Mutating a nanobody against sporulation protein YqfC

The target is sporulation protein YqfC from a Clostridiales bacterium.

Target sequence: MFDKIKNLQIFTTGKELRDRVNEHWIQIEGRRKLVLENCKKVLYCDDNEVRLQSDFVVKITGTSLELKSLCNDYMAVVGYIRQIEFES

Starting nanobody, numbered sequentially rather than by an antibody scheme: QVQLVESGGGSVQAGGSLRLSCAASGNIKHILMMGWFRQAPGKEREGVAALILVLGRTYYADSVKGRFTVSLDNAKNTVYLQMNSLKPEDTALYYCAAAVNFDLDKPLSPDEYDYWGQGTQVTVSA

The predicted pose of the binder on its target:
Amino acid sequence: MFDKIKNLQIFTTGKELRDRVNEHWIQIEGRRKLVLENCKKVLYCDDNEVRLQSDFVVKITGTSLELKSLCNDYMAVVGYIRQIEFES
Amino acid sequence: QVQLVESGGGSVQAGGSLRLSCAASGNIKHILMMGWFRQAPGKEREGVAALILVLGRTYYADSVKGRFTVSLDNAKNTVYLQMNSLKPEDTALYYCAAAVNFDLDKPLSPDEYDYWGQGTQVTVSA
């Protein structure tokens, strides 16, 4: 039933690999959690907005946002995410 | 504006303890990290301890690890530096500092901090 979806994912894998060589990874788990690879700086953090920097700047807005360190290389934002915006 | 006011400094004999306090007031909502620094006469200001408020993570200079502890009383907007097993080498003017953004690799760098207190003197006699 979902064999076409698997084939489409394989077809785009090469593009994703190229993008990962140039930029660090982001994982989004529903609208409740965002994980940023290689977070270098925390530029802003309150319960409605978090701005993080890896090789790019990501701005997360929502409510009840909290910043958590998962391990040395991964920073997480948890809460109710409304908007994710990339700023250069 | 953020104001930082240190207190708790004084004179103590070697082996003694002191607790420094840093009360923060003003527009403190966006402070993400607090640090303790010290400067002895004729020396450069050096990082002693830092607390990343949004993560609850602490950092210490090697010279104070195991002897000094930084903590937070969020209800009082006050950061403490508990200094145990004090040595004459700990004699310095101690400063509190606050940062509204920070580099995760540089918590003890003075350049990361935006606001500074006036300092409180700690003197440790042999």
């Amino acid at each position: 039933m979902f064999d076409k979806i698997k084939n489409l994912q394989i077809f785009t894998t090469g593009k994703e690999l190229r993008d990962r060589v140039n930029e660090h990874w982001i994982q989004i788990e529903g609208r409740r959690k965002l994980v940023l690879e290689n977070c270098k700086k925390v530029l802003y953090c309150d319960d409605n907005e978090v701005r993080l920097q890896s090789d790019f700047v990501v701005k997360i807005t929502g409510t009840s946002l909290e910043l958590k360190s998962l391990c040395n290389d991964y920073m997480a934002v948890v809460g109710y995410i409304r908007q994710i915006e990339f700023e250069s | 504006q953020v104001q930082l006011v240190e207190s708790g400094g004084g004179s103590v004999q070697a082996g003694g303890s002191l607790r420094l306090s840093c009360a923060a007031s003003g527009n403190i909502k966006h402070i993400l990290m607090m640090g303790w620094f010290r400067q002895a006469p004729g020396k450069e200001r050096e990082g002693v301890a830092a607390l990343i408020l949004v993560l609850g993570r602490t950092y210490y200079a090697d010279s104070v690890k195991g002897r000094f502890t930084v903590s937070l009383d969020n209800a009082k907007n006050t950061v403490y530096l508990q200094m145990n097993s004090l040595k004459p080498e700990d004699t310095a003017l101690y400063y509190c500092a606050a940062a509204v953004n920070f580099d995760l690799d540089k918590p003890l760098s003075p350049d990361e901090y935006d606001y500074w207190g006036q300092g409180t003197q700690v003197t440790v006699s042999a």

All structures and outcomes here are computed predictions that no experiment has verified.

Trial 1 is L55F + D103E + L104Q. Binder Leu55, in CDR2, rests against target Leu67, Lys68, Ser69 and Met75. In CDR3, Asp103 touches target Lys41, while Leu104 contacts target Cys39, Lys40 and Met75 and forms a backbone hydrogen bond with Lys40. The variant is a poorer predicted binder, with no reliable placement. Polar glutamine may suit the greasy spot beside Met75 badly.

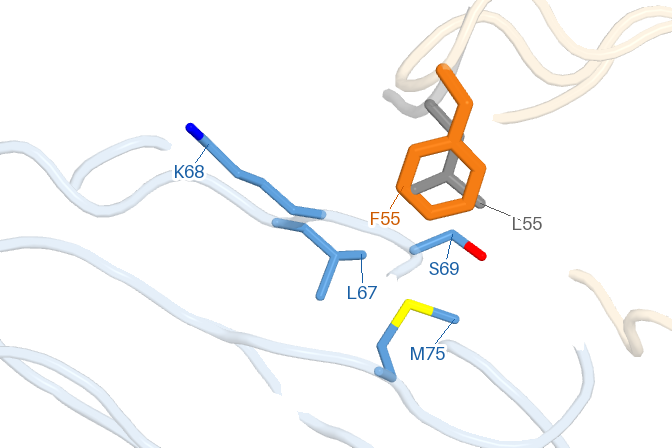
L55F beside target Leu67, Lys68, Ser69 and Met75, with the old side chain gray, the new one orange and target residues blue. Each close-up shows one of several predicted models, with close polar atoms joined by dashes; some don't hold up in repeat predictions, and the text doesn't count them.

Trial 2, L32F + L104I, changes Leu104 again along with CDR1's Leu32, which lies against target Val42, Tyr44 and Cys45. The pair is predicted to impair binding greatly, and the binder's position becomes uncertain. Both replacements are hydrophobic, so shape is the likelier problem: phenylalanine is bulkier, and isoleucine branches nearer the backbone.

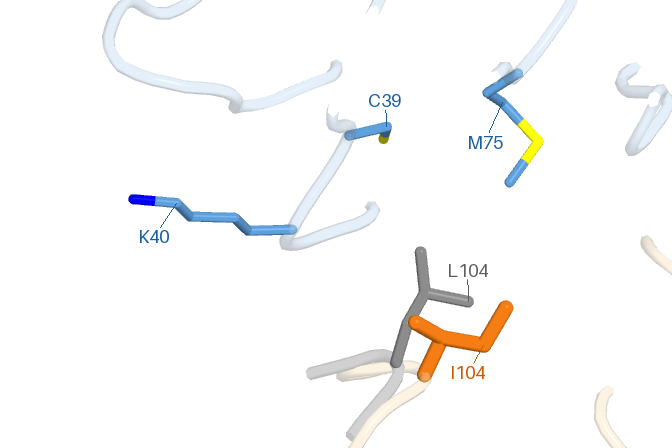
L104I, overlaid on the earlier pose, with target Cys39, Lys40 and Met75.

Trial 3 is R57K + F102H + D103H. Arg57, in CDR2, hydrogen-bonds to target Ser69. Phe102 touches target Val42 and pairs with its backbone, and Asp103 meets target Lys41. This is a much poorer predicted binder, without a dependable pose. The histidines may cost both a nonpolar contact and a favorable charge near the target's lysines.

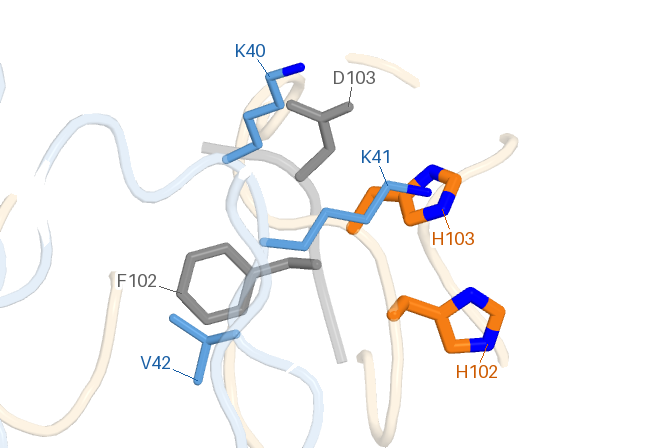
F102H and D103H, overlaid on the earlier pose, with target Lys40, Lys41 and Val42.

Trial 4 makes N101E + F102V in CDR3, where Asn101 touches target Leu43 and Phe102 sits on target Val42. The result is a far better predicted binder and becomes the running best. Glu101 still meets Leu43, and Val102 keeps only the backbone hydrogen bond to Val42. The pose moves: binder His30 loses a hydrogen bond to target Tyr44, Leu32 leaves target Cys45, and Leu104 leaves target Met75. These losses do not explain the gain. Possibly valine favors an extended backbone, or glutamate complements the nearby target lysines.

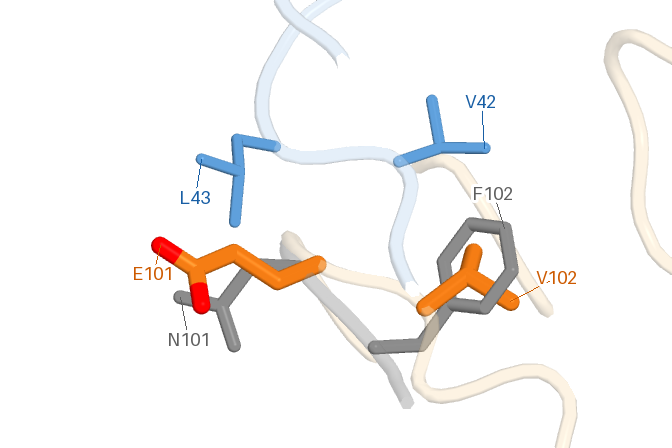
F102V and N101E with target Val42 and Leu43, the old binder overlaid on the new pose.

Trial 5 is K29N + H30V + E101R. In CDR1, Lys29 has no lasting target contact and His30 leans on target Tyr44; Glu101 touches target Leu43. Predicted binding is severely impaired. The binder shifts, Asn29 stays free, Val30 lets go of Tyr44, and Arg101 remains on Leu43. Valine may be too short, and arginine may be repelled by the target's lysines.

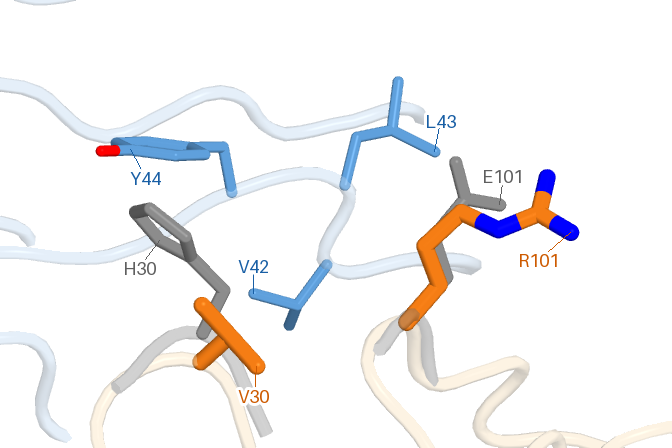
E101R and H30V with target Val42, Leu43 and Tyr44.

Trial 6, L55M + D103S + L104T, replaces the leucine on the target's Leu67 and Met75 patch, the aspartate at target Lys41, and the leucine at target Cys39 and Lys40. It gives a much poorer predicted binder that cannot be placed with confidence. The smaller serine and threonine plausibly remove useful charge and hydrophobic surface.

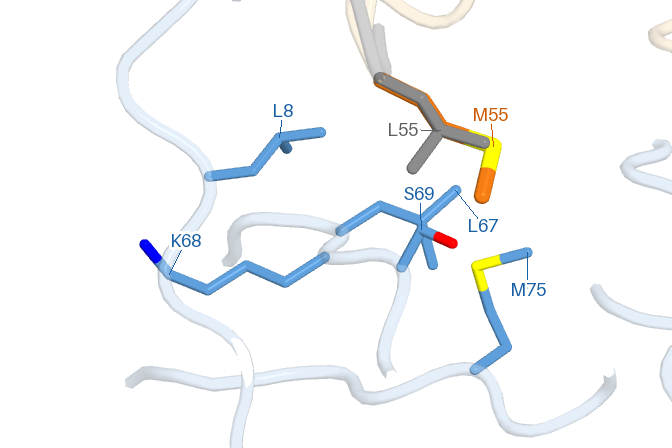
L55M, overlaid on the earlier pose, with target Leu8, Leu67, Lys68, Ser69 and Met75.

Trial 7 is I28V + L55H. Ile28, in CDR1, makes no steady contact, whereas Leu55 spans target Leu67, Lys68, Ser69 and Met75. These mutations are predicted to impair binding sharply. Val28 stays clear of the target, and His55 retains only Ser69 and Met75, although binder Val54 now reaches target Leu67. A flat, polar ring probably fits this patch less well than leucine.

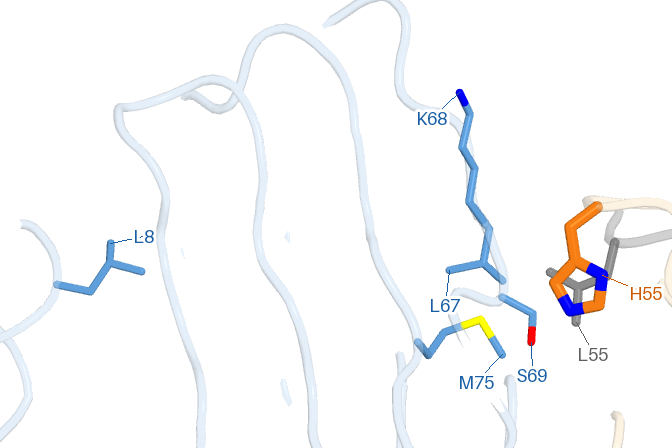
L55H with target Leu8, Leu67, Lys68, Ser69 and Met75.

Trial 8 combines R57K + L104F + P107L. Arg57 hydrogen-bonds to target Ser69, Leu104 engages target Cys39 and Lys40, and CDR3's Pro107 has no regular partner. The combination is predicted to improve binding and becomes the running best. In a shifted pose, Lys57 keeps the hydrogen bond and also nestles against Ser69. Phe104 keeps leucine's contacts and adds target Lys41, Val42 and Met75, while Val102 now packs against Val42. Leu107 remains free. The larger ring seems to fill the site better, though its share of the gain is not isolated.

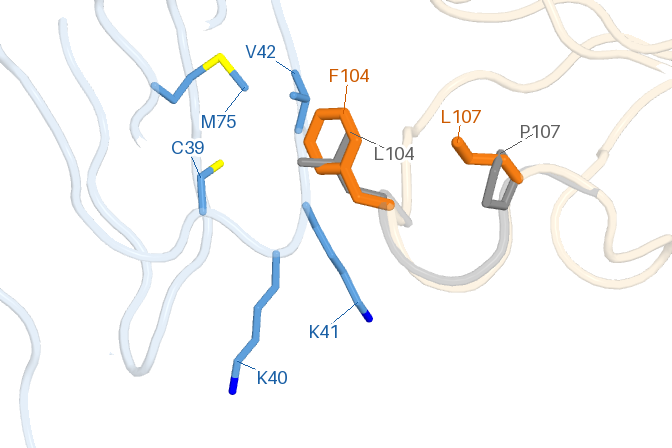
L104F and P107L with target Cys39, Lys40, Lys41, Val42 and Met75.

Trial 9, K57M + F104A, alters the lysine bonded to target Ser69 and the ring covering target Cys39 through Val42 and Met75. The variant is a far poorer predicted binder, and no clear pose emerges. Methionine cannot donate lysine's hydrogen bond, and alanine presumably leaves the ring's space empty.

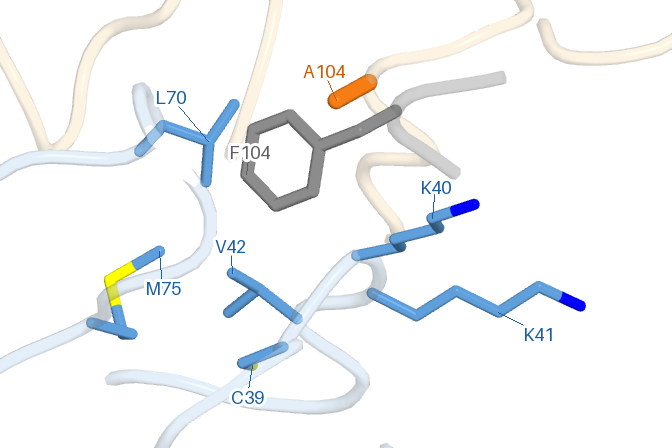
F104A with target Cys39, Lys40, Lys41, Val42, Leu70 and Met75.

Trial 10 is L32F + D103P. Leu32 contacts target Val42 and Tyr44, and Asp103 contacts target Lys41. Predicted binding is heavily impaired, with the placement unresolved. Phenylalanine may crowd its site, as suspected in trial 2, and proline may distort the stretch of CDR3 that pairs with the target's backbone.

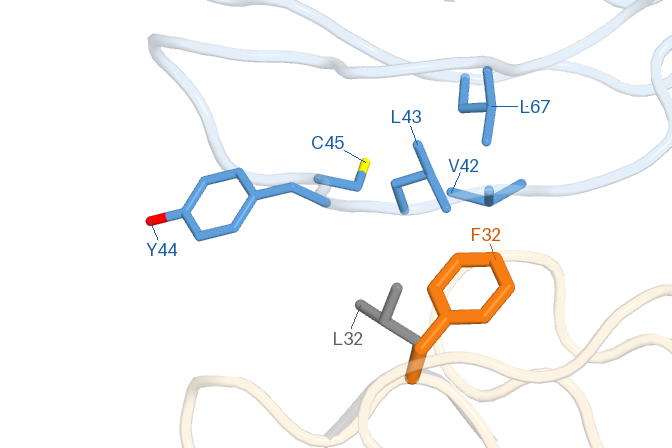
L32F, overlaid on the earlier pose, with target Val42, Leu43, Tyr44, Cys45 and Leu67.

Trial 11 makes H30V + V102W, where His30 touches target Tyr44 and Val102 both touches and hydrogen-bonds to target Val42. This is a much poorer predicted binder, lacking a trustworthy pose. Tryptophan may be too large beside the paired backbones, and valine may again fall short of Tyr44.

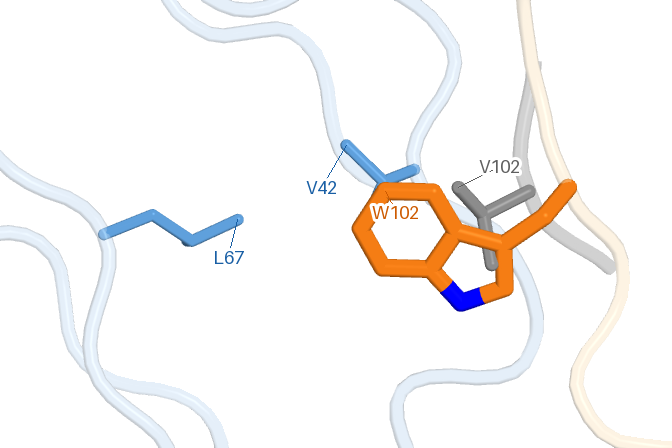
V102W with target Val42 and Leu67.

Trial 12 is K57Q + E101I + D103L, at binder residues that meet target Ser69, Leu43 and Lys41, respectively. The set is predicted to impair binding substantially. Gln57 only grazes Ser69, and binder Leu32 loses target Tyr44. Ile101 and Leu103 keep their partners, which suggests that the lost negative charges may matter beyond simple packing.

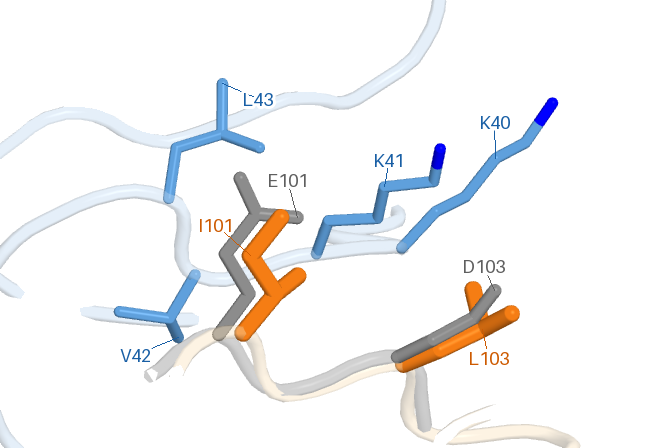
E101I and D103L with target Lys40, Lys41, Val42 and Leu43.

Trial 13 is L32P + V54G + D103A. Leu32 lies on target Val42 and Tyr44, CDR2's Val54 on target Cys45, and Asp103 on target Lys41. The outcome is a far poorer predicted binder whose position is uncertain. Each mutation shrinks a contacting side chain, and proline and glycine may also disturb the loops.

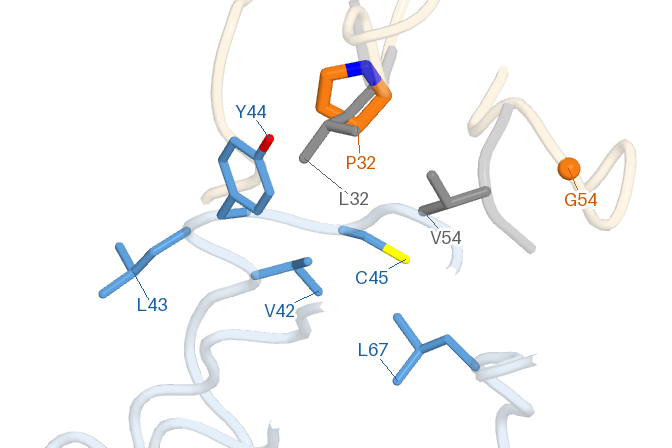
L32P and V54G, overlaid on the earlier pose, with target Val42, Leu43, Tyr44, Cys45 and Leu67.

Trial 14 is H30R + L53R + E112G. His30 rests on target Tyr44; Leu53 in CDR2 and Glu112 in CDR3 have no persistent target contacts. The variant is a better predicted binder and becomes the running best. Arg30 stays on Tyr44, while Arg53 and Gly112 remain unengaged. Arginine can lie well against an aromatic ring, but the unchanged contacts leave the gain unexplained.

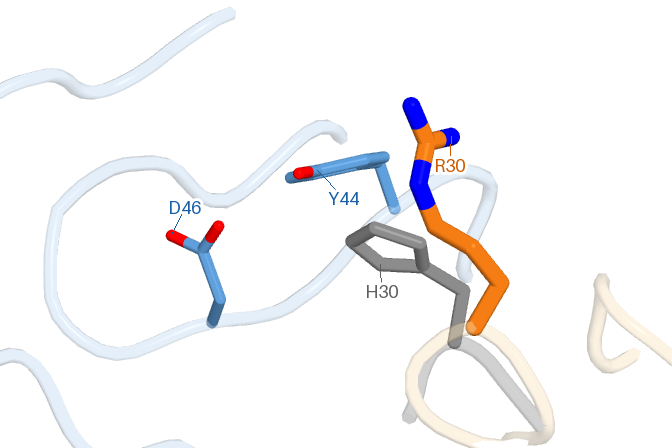
H30R with target Tyr44 and Asp46.

Trial 15 makes L55R + K57T in CDR2, where Leu55 covers target Leu67, Lys68, Ser69 and Met75 and Lys57 bonds to Ser69. This is predicted to impair binding markedly. Arg55 holds only Leu67 and Lys68, and Thr57 loses touch with the target. A charged group probably suits the largely nonpolar patch poorly, and threonine seems too short for Ser69.

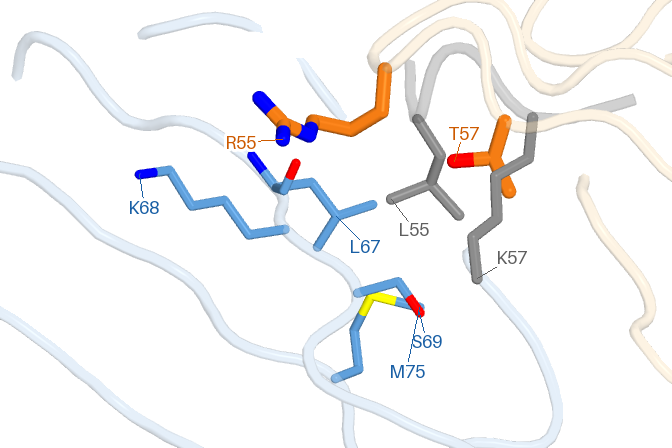
L55R and K57T with target Leu67, Lys68, Ser69 and Met75.

Trial 16, I28V + S109L + D111S, changes one CDR1 and two CDR3 residues, none in steady contact with the target. Predicted binding is essentially unchanged, and the running best stays. The replacements make no lasting contacts either, which probably explains the tolerance.

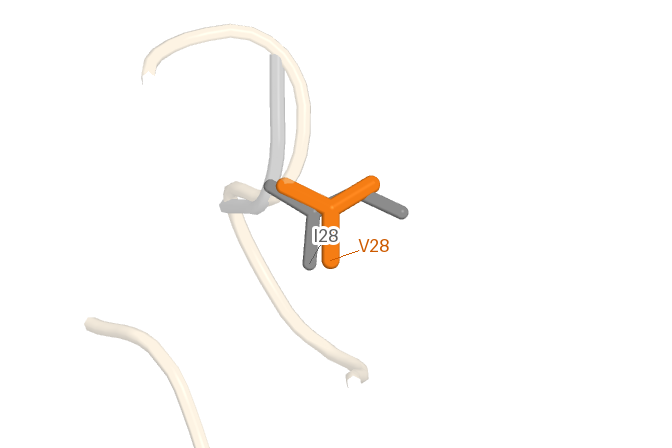
I28V, with no target residue near enough to draw.

The best design overall comes from trial 14 and carries H30R + L53R + R57K + N101E + F102V + L104F + P107L + E112G. It is a far better predicted binder than the start, with a confidently modelled interface.

Final sequence: QVQLVESGGGSVQAGGSLRLSCAASGNIKRILMMGWFRQAPGKEREGVAALIRVLGKTYYADSVKGRFTVSLDNAKNTVYLQMNSLKPEDTALYYCAAAVEVDFDKLLSPDGYDYWGQGTQVTVSA

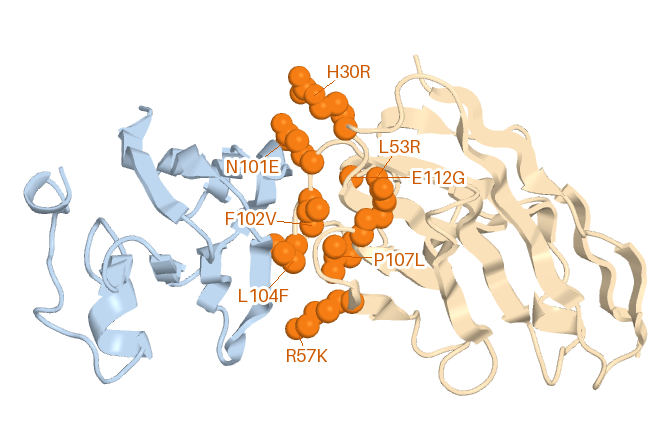
The final complex, with the target pale blue, the binder pale orange and side chains differing from the start as orange spheres.

The predictions favor a binder whose CDR3 runs along the target's Lys40 to Leu43 strand, with backbone hydrogen bonds from binder positions 102 and 104 to target Val42 and Lys40. They prefer compact valine at 102, a large hydrophobic ring at 104 against target Cys39, Lys40, Val42 and Met75, and acidic residues at 101 and 103, beside target Leu43 and Lys41. In CDR2, they favor valine at 54 on target Cys45, leucine at 55 on the target's Leu67 and Met75 patch, and a long hydrogen-bond donor at 57 for target Ser69. In CDR1, they favor leucine at 32 against target Val42 and Tyr44, and arginine or histidine at 30 on Tyr44.

The computed results discourage replacing binder Leu32, Leu55 or Asp103, enlarging 102, putting small or polar residues at 104, and shortening 30 or 57. Every trial combines mutations, so these preferences are inferred from patterns across variants.